# Designing a minibinder against a putative dUTP diphosphatase

The target was a putative dUTP diphosphatase from Weissella.

Target sequence: MKFLNNNNIEIKLSKSVNFPGFEVLMPKSMVIESQLDNPFFKEFKGVNILQFPKKMKGFRNNSDLEQLFDPVKINLGIKPILEENQVAIFQPDINTLTMHKLQGSSQLFANGEEISPSFINYGMHEAKLEKDTVIGDIIVLRTSI

Starting binder sequence: SEKEEAKQDLRDLLRYIADLRPDIGKEFLQNLKILFLKHEKIGPMSREDVKEVFDEVLDELDQ

The predicted pose of the binder on its target:
């Protein structure tokens, strides 16, 4: 098993500290916008809220609001090269999730699939994920079937 | 009244949002409350009216 970058060049990941996996770092600084940046609420960050009572009456048909909790997909620049009966699991780092008020789940990635986990920022502010900070771990599992 | 209608509209909106994602909707509403309460009023609702509606809906989510 090995890992490639987006240019198909082999890369080495550091081993996880506390379990048999590989640490994943942010490949570059990225921002995940807060749900408060949703256009339905964006006016409340300014001083002009005169139209909000009108917005409240039409909220059930508002497409921005329907997408409020849509996750943001982040490409980590890593592809696992796996054997046929292997799968990669990306596990988000709980401290990173807590610090930035991010919701994220474990996600499965197949052989050669770009590791691109999804997150939701339910906090007040944008989440600034700096280059070379831990975003999660990859665990490679072999299925018995 | 115009105030009570606006409070009901806000109540309905907050309940709708919380139902979209019950797992994180409560924390989002707590953050939204902070944003809304920065304003002295929203239409016919005073800051106290807005706070009352948020607290009512947030209390419902604890049950």
């Amino acid at each position: 098993m090995k890992f490639l970058n987006n240019n198909n060049i082999e890369i080495k990941l550091s081993k996880s500290v506390n379990f048999p996996g590989f640490e994943v770092l942010m490949p570059k600084s990225m921002v995940i916008e807060s749900q408060l940046d949703n256009p339905f609420f964006k006016e409340f960050k300014g001083v002009n809220i005169l139209q909000f009572p009108k917005k409240m009456k039409g909220f059930r048909n508002n497409s921005d609001l329907e997408q409020l909790f849509d996750p943001v997909k982040i490409n980590l620049g890593i592809k696992p090269i796996l054997e046929e009966n292997q799968v990669a699991i990306f596990q988000p780092d709980i401290n990173t999730l807590t610090m930035h008020k991010l919701q994220g789940s474990s996600q499965l990635f197949a052989n050669g699939e770009e590791i691109s986990p999804s997150f939701i920022n339910y906090g007040m502010h944008e989440a600034k994920l700096e280059k070379d900070t831990v975003i999660g771990d990859i665990i490679v599992l072999r299925t018995s079937i | 009244s115009e105030k009570e209608e606006a409070k009901q509209d806000l109540r309905d909106l907050l309940r709708y949002i919380a139902d979209l994602r019950p797992d994180i909707g409560k924390e989002f509403l707590q953050n939204l409350k902070i944003l809304f309460l920065k304003h002295e009023k929203i239409g016919p609702m005073s800051r106290e009216d807005v706070k009352e509606v948020f607290d009512e809906v947030l209390d419902e989510l604890d049950q």

All structures were computed, and every effect on binding was inferred from those models rather than measured.

## The binder's helices and adjoining loops

The first candidate, I42F, looked like a wash in the predictions. In the loop after binder helix 2, Phe42 lay against target Phe44 and Ile49, just as isoleucine had. The larger ring found no new partner, and the starting design remained the current lead.

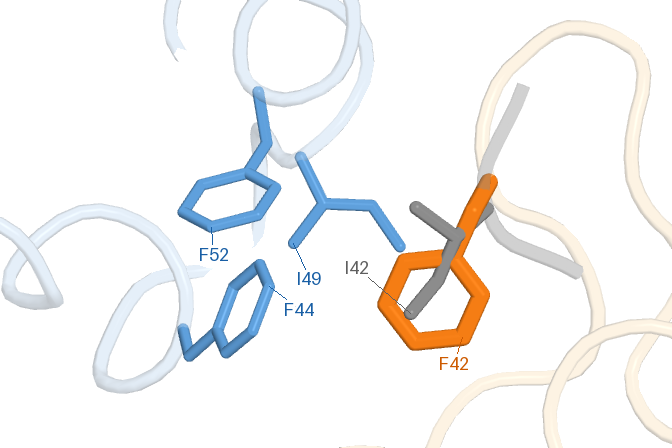
I42F near target Phe44, Ile49 and Phe52, with the old side chain gray, the new one orange and target residues blue. In every panel, a dashed line is a polar contact in that particular model; the discussion ignores those that don't recur across predictions.

Judged against the current lead, the L10K/I24V variant's predicted hold was looser. In binder helix 1, Lys10 left target Met56 to touch Leu50 and hydrogen-bond to its backbone, while the shorter Val24, in the loop between the helices, no longer reached target Ile120. Either loss of hydrophobic packing could have been responsible.

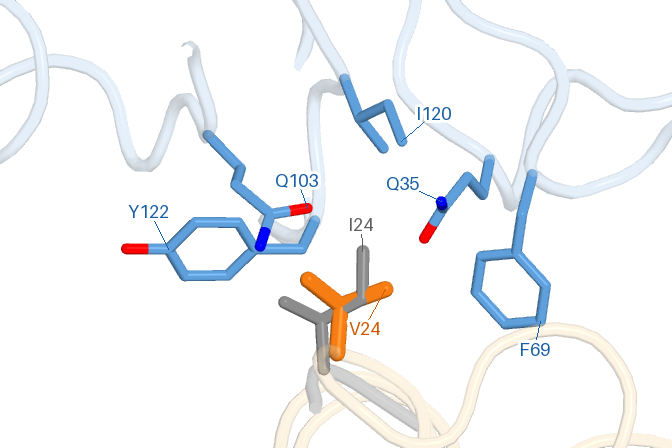
I24V with target Phe69, Gln103, Ile120 and Tyr122.

Predicted binding by L13R/F36Y trailed far behind the current lead, and the binder could not be placed reliably. Binder Leu13 had rested on target Phe40, Phe52 and Phe59, and binder Phe36, in helix 2, on Phe41, Phe44 and Phe52. Burying a charge or a hydroxyl among such rings is plausibly costly, though the two effects were not separated.

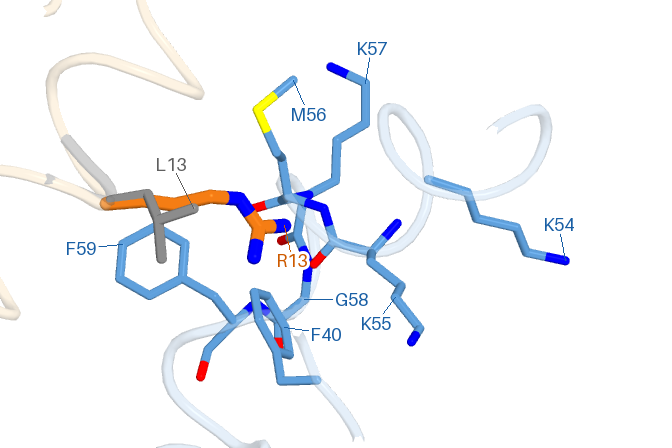
L13R laid onto the earlier design's pose, near target Phe40, Met56 and Phe59.

With D23Q/L35F in place, the binder was expected to bind much as before. Its loop residue 23 only grazed target Gln103 in either form. In helix 2, Phe35 kept target Leu36 but exchanged Phe44 and Lys45 for Met124, apparently an even trade. Neither mutation was kept.

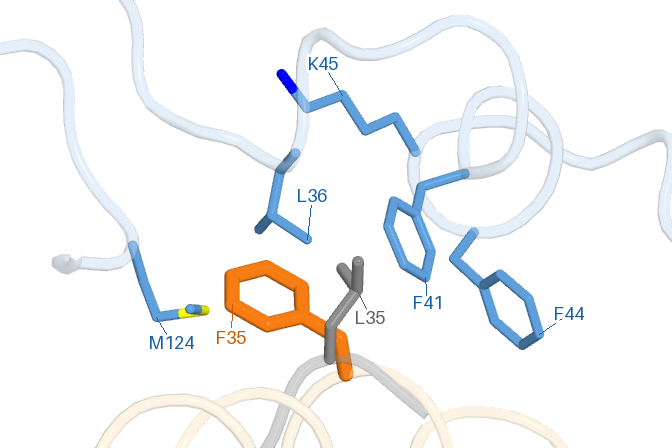
L35F with target Leu36, Phe44, Lys45 and Met124.

## The target's phenylalanine-rich surface

The H39F mutant looked like a large improvement in the predictions and became the current lead. In binder helix 2, His39 had touched target Phe44 and Ile49 and hydrogen-bonded to the Phe44 backbone. Phenylalanine kept the packing without that bond. This suggested that a nonpolar ring, which sheds water more cheaply than histidine, was worth more here than the hydrogen bond.

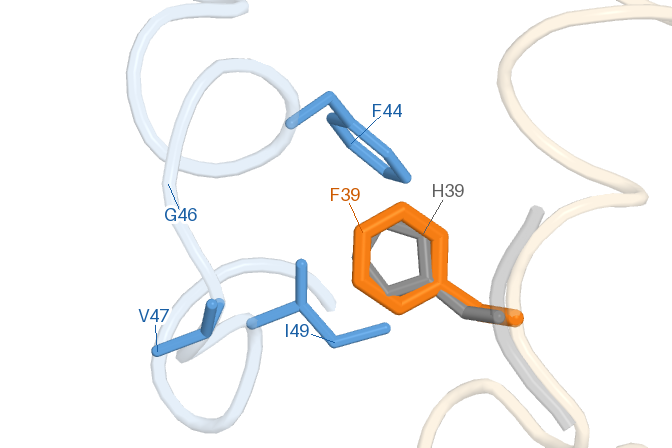
H39F beside target Phe44, Val47 and Ile49.

Against this new lead, the modelled hold of L13F/L20Y was far looser, with no dependable docking arrangement. In helix 1, binder Leu13 had fitted against target Phe40, Met56 and Phe59, and binder Leu20 against Leu68 and Phe69. Both replacements were bulkier, so crowding at either site was a possible cause.

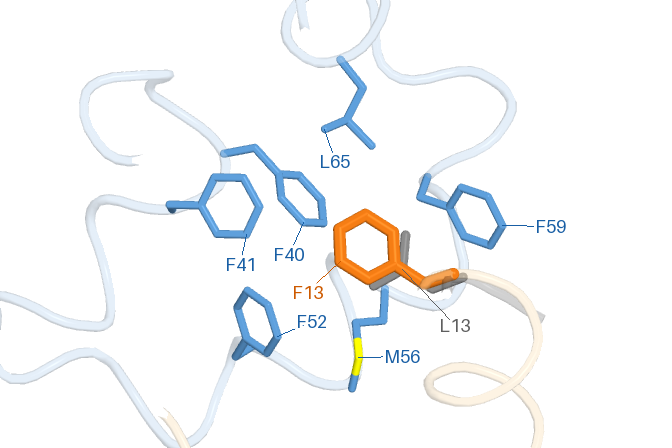
L13F among target Phe40, Phe52, Met56 and Phe59.

Computed binding by D23K/L32F fell short of the current lead. Binder Asp23 had hydrogen-bonded to target Gln103 in the lead, whereas lysine found no stable partner. In helix 2, Phe32 kept target Phe41 and added Leu36, but binder Phe28 lost Leu36. The new ring may simply have taken over its neighbor's contact.

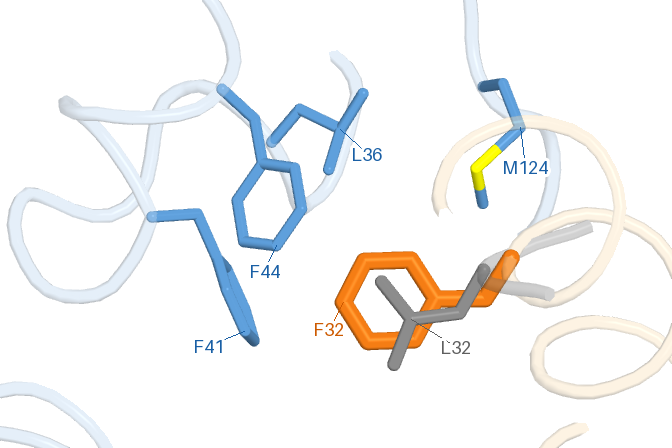
L32F with target Leu36, Phe41 and Phe44.

Once F28D/N31Q was introduced, the binder was predicted to bind far more loosely, and it shifted on the target. In helix 2, Phe28 had spanned target Gln35, Leu36, Phe41 and Phe69; aspartate retained only Phe69, while gaining a hydrogen bond to Tyr122. Binder Gln31 touched target Tyr122 but lost asparagine's bond to that backbone and its contact with Met124. Replacing a large ring with a small charged group probably hurt, although the second mutation may have contributed.

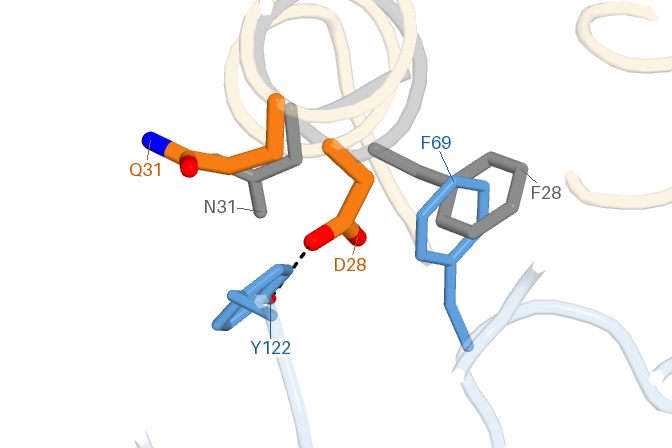
F28D/N31Q near target Phe69 and Tyr122, with the old binder laid onto the new pose.

## Helix 1 and the charged rim

The D9E mutant looked like a large step backward in the predictions. Binder Asp9 had touched target Met56 and formed a salt bridge with Lys57. Glutamate, one carbon longer, still touched Lys57 but lost both the bridge and Met56. These modest changes did not readily explain so large a drop.

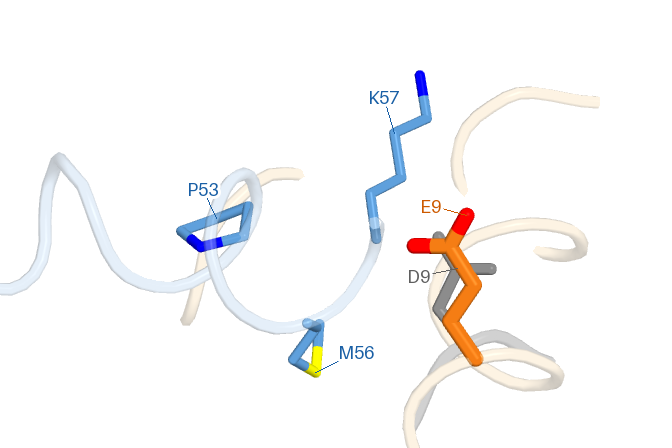
D9E beside target Pro53, Met56 and Lys57.

The predicted hold of L20K/E27H was firmer than that of the current lead, which it replaced. Binder Lys20 preserved leucine's packing on target Leu68 and Phe69 and added a hydrogen bond to the Glu66 backbone. In helix 2, His27 stayed on target Tyr122 but gave up glutamate's salt bridge with Lys101. Lysine's hydrocarbon stem and polar tip seemed well suited to this edge, but the gain belonged to the pair.

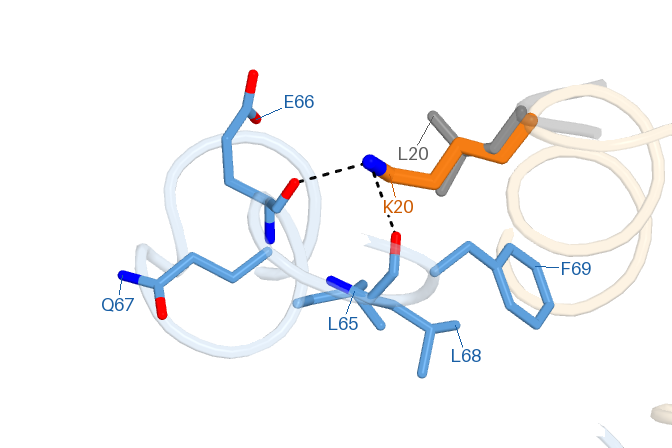
L20K with target Leu65, Glu66, Leu68 and Phe69.

Modelled binding by D9E/D12E resembled that of the current lead. Binder Glu9 touched target Met56 and Lys57 without the salt bridge, while binder Glu12 stayed on Phe59 and gained a bridge to Arg60. The exchange brought no evident advantage and was not carried forward.

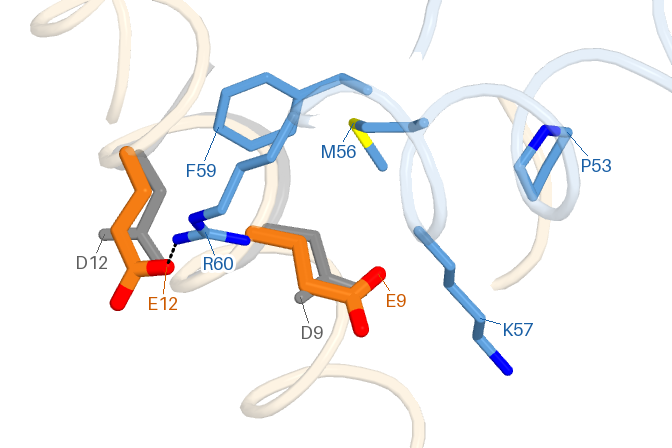
D9E/D12E with target Met56, Lys57, Phe59 and Arg60.

With D9E alone added to this lead, the binder was expected to bind as before, and the mutation was set aside. Binder Glu9 again lost the bridge to target Lys57 but kept Met56. The bridge therefore seemed dispensable, and the earlier penalty for D9E may have depended on the surrounding sequence or the lost Met56 contact.

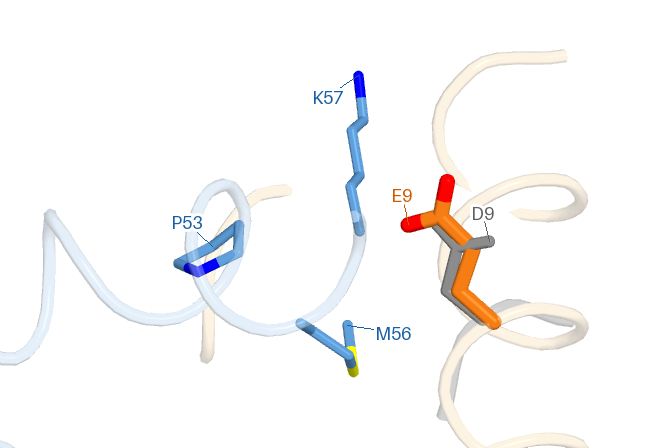
D9E near target Pro53, Met56 and Lys57.

## Around target Phe44, Phe52 and Phe69

The F36Q/I42L candidate looked like a major setback in the predictions. Binder residue 36 abandoned target Phe44 and Phe52 for a hydrogen bond to the Leu50 backbone. Binder residue 42 moved from target Phe44, Ile49 and Pro53 to Leu50, Gln51 and Met56. Both thus left Phe44, and the new contacts apparently could not compensate.

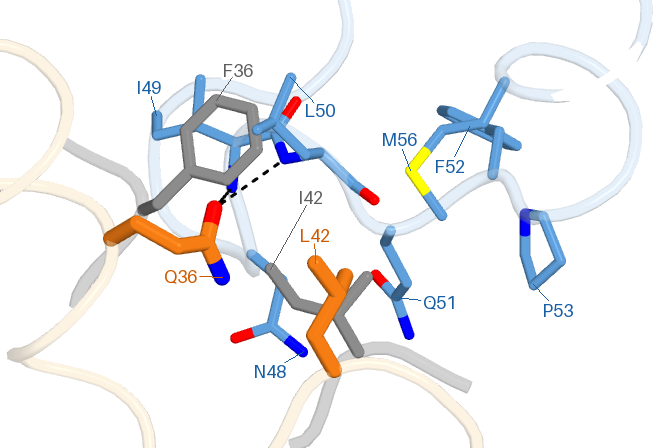
F36Q/I42L near target Ile49, Leu50, Gln51, Phe52 and Met56.

Judged against the current lead, R21N/F36L had a far looser computed hold. In the binder's loop between the helices, Asn21 kept target Phe69 but lost arginine's hydrogen bond to Gln103. Binder Leu36 kept target Phe44 but no longer reached Phe52. Hydrophobicity alone may not have sufficed at position 36, though the loop mutation clouded that inference.

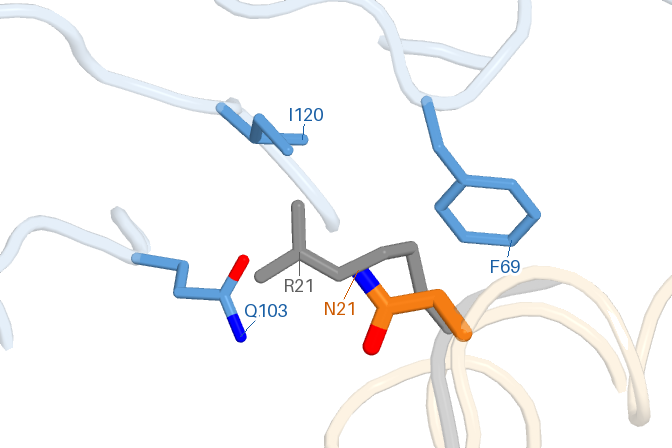
R21N with target Phe69, Gln103 and Ile120.

Predicted binding by D9K/L10I surpassed that of the current lead, and both mutations were carried forward. Binder Lys9 gave up the bridge to target Lys57 and lay against Phe52 and Met56. Binder Ile10 touched target Phe44 and Phe52 as well as leucine's partner Met56, and binder Ala6 also reached Phe52. Broader nonpolar packing probably explained the gain, without singling out either mutation.

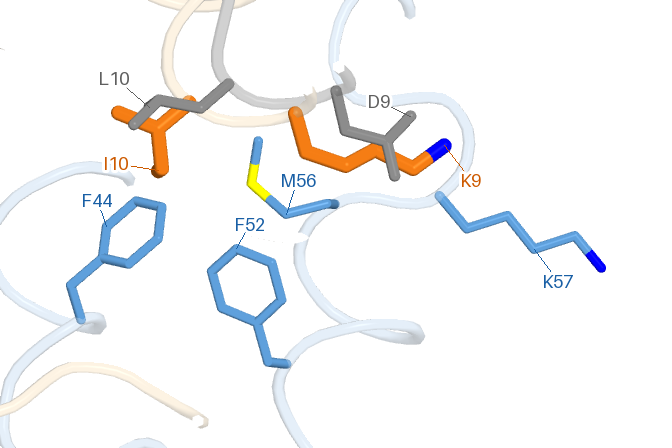
D9K/L10I with target Phe44, Phe52, Met56 and Lys57.

With I17F introduced, the binder was expected to bind far more loosely. In helix 1, Phe17 kept isoleucine's target partners Phe41, Leu68 and Phe69 and added Leu65. However, binder Tyr16 lost its contact with Leu65, binder Lys20 lost its bond to that residue's backbone, and binder Leu13 left target Phe44. The ring seemed too large, disturbing its neighbors.

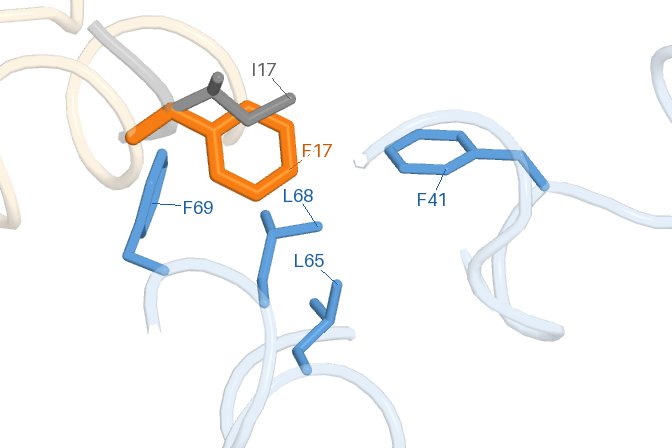
I17F among target Phe41, Leu65, Leu68 and Phe69.

The L32H/F36Q mutant looked like a large step backward, with no trustworthy predicted placement. Binder Leu32 had covered target Leu36 and Phe41, and binder Phe36 had covered Phe41 and Phe44. Making both more polar presumably removed much of helix 2's hydrophobic grip.

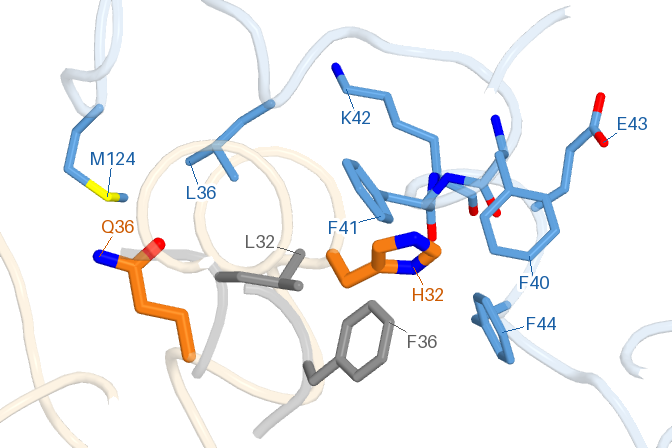
L32H/F36Q laid onto the earlier design's pose, near target Leu36, Phe41 and Phe44.

## The interface as a whole

The best design combined H39F, L20K/E27H and D9K/L10I. Its interface was modelled with confidence, and its predicted binding far exceeded that of the start.

Final binder sequence: SEKEEAKQKIRDLLRYIADKRPDIGKHFLQNLKILFLKFEKIGPMSREDVKEVFDEVLDELDQ

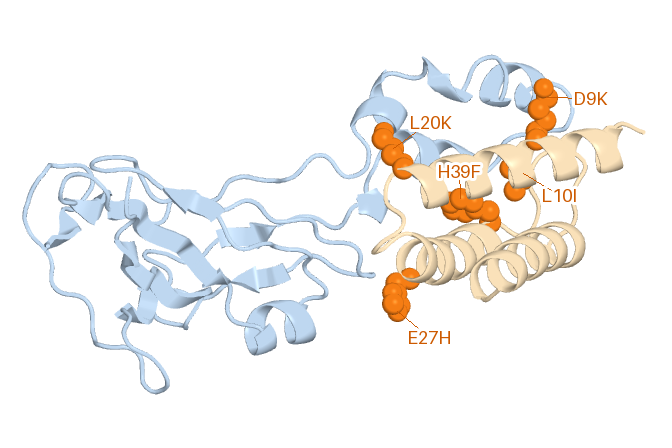
The final complex, with the target pale blue, the binder pale orange and side chains that differ from the start as orange spheres.

The predictions favored close nonpolar packing on target Phe40, Phe41, Phe44, Phe52, Met56, Phe59 and Phe69. The binder supplied aliphatic side chains at Ile10, Leu13, Ile17 and Leu32, and aromatic ones at Phe28, Phe36 and Phe39. Of these, Phe39 and Ile17 had the clearest support, because each position was tested alone.

At the edges, the models favored the combinations containing binder Lys9, whose long side chain lay on target Phe52 and Met56, and binder Lys20, which both packed and hydrogen-bonded to the target backbone. Salt bridges to target Lys57 and Lys101 appeared expendable.

The predictions argued against extra bulk at binder position 17 and, less directly, at 13 and 32. They also disfavored polar or charged replacements at 10, 13, 28, 32 and 36, and every candidate that replaced Phe36, although all of those changes came paired with another mutation.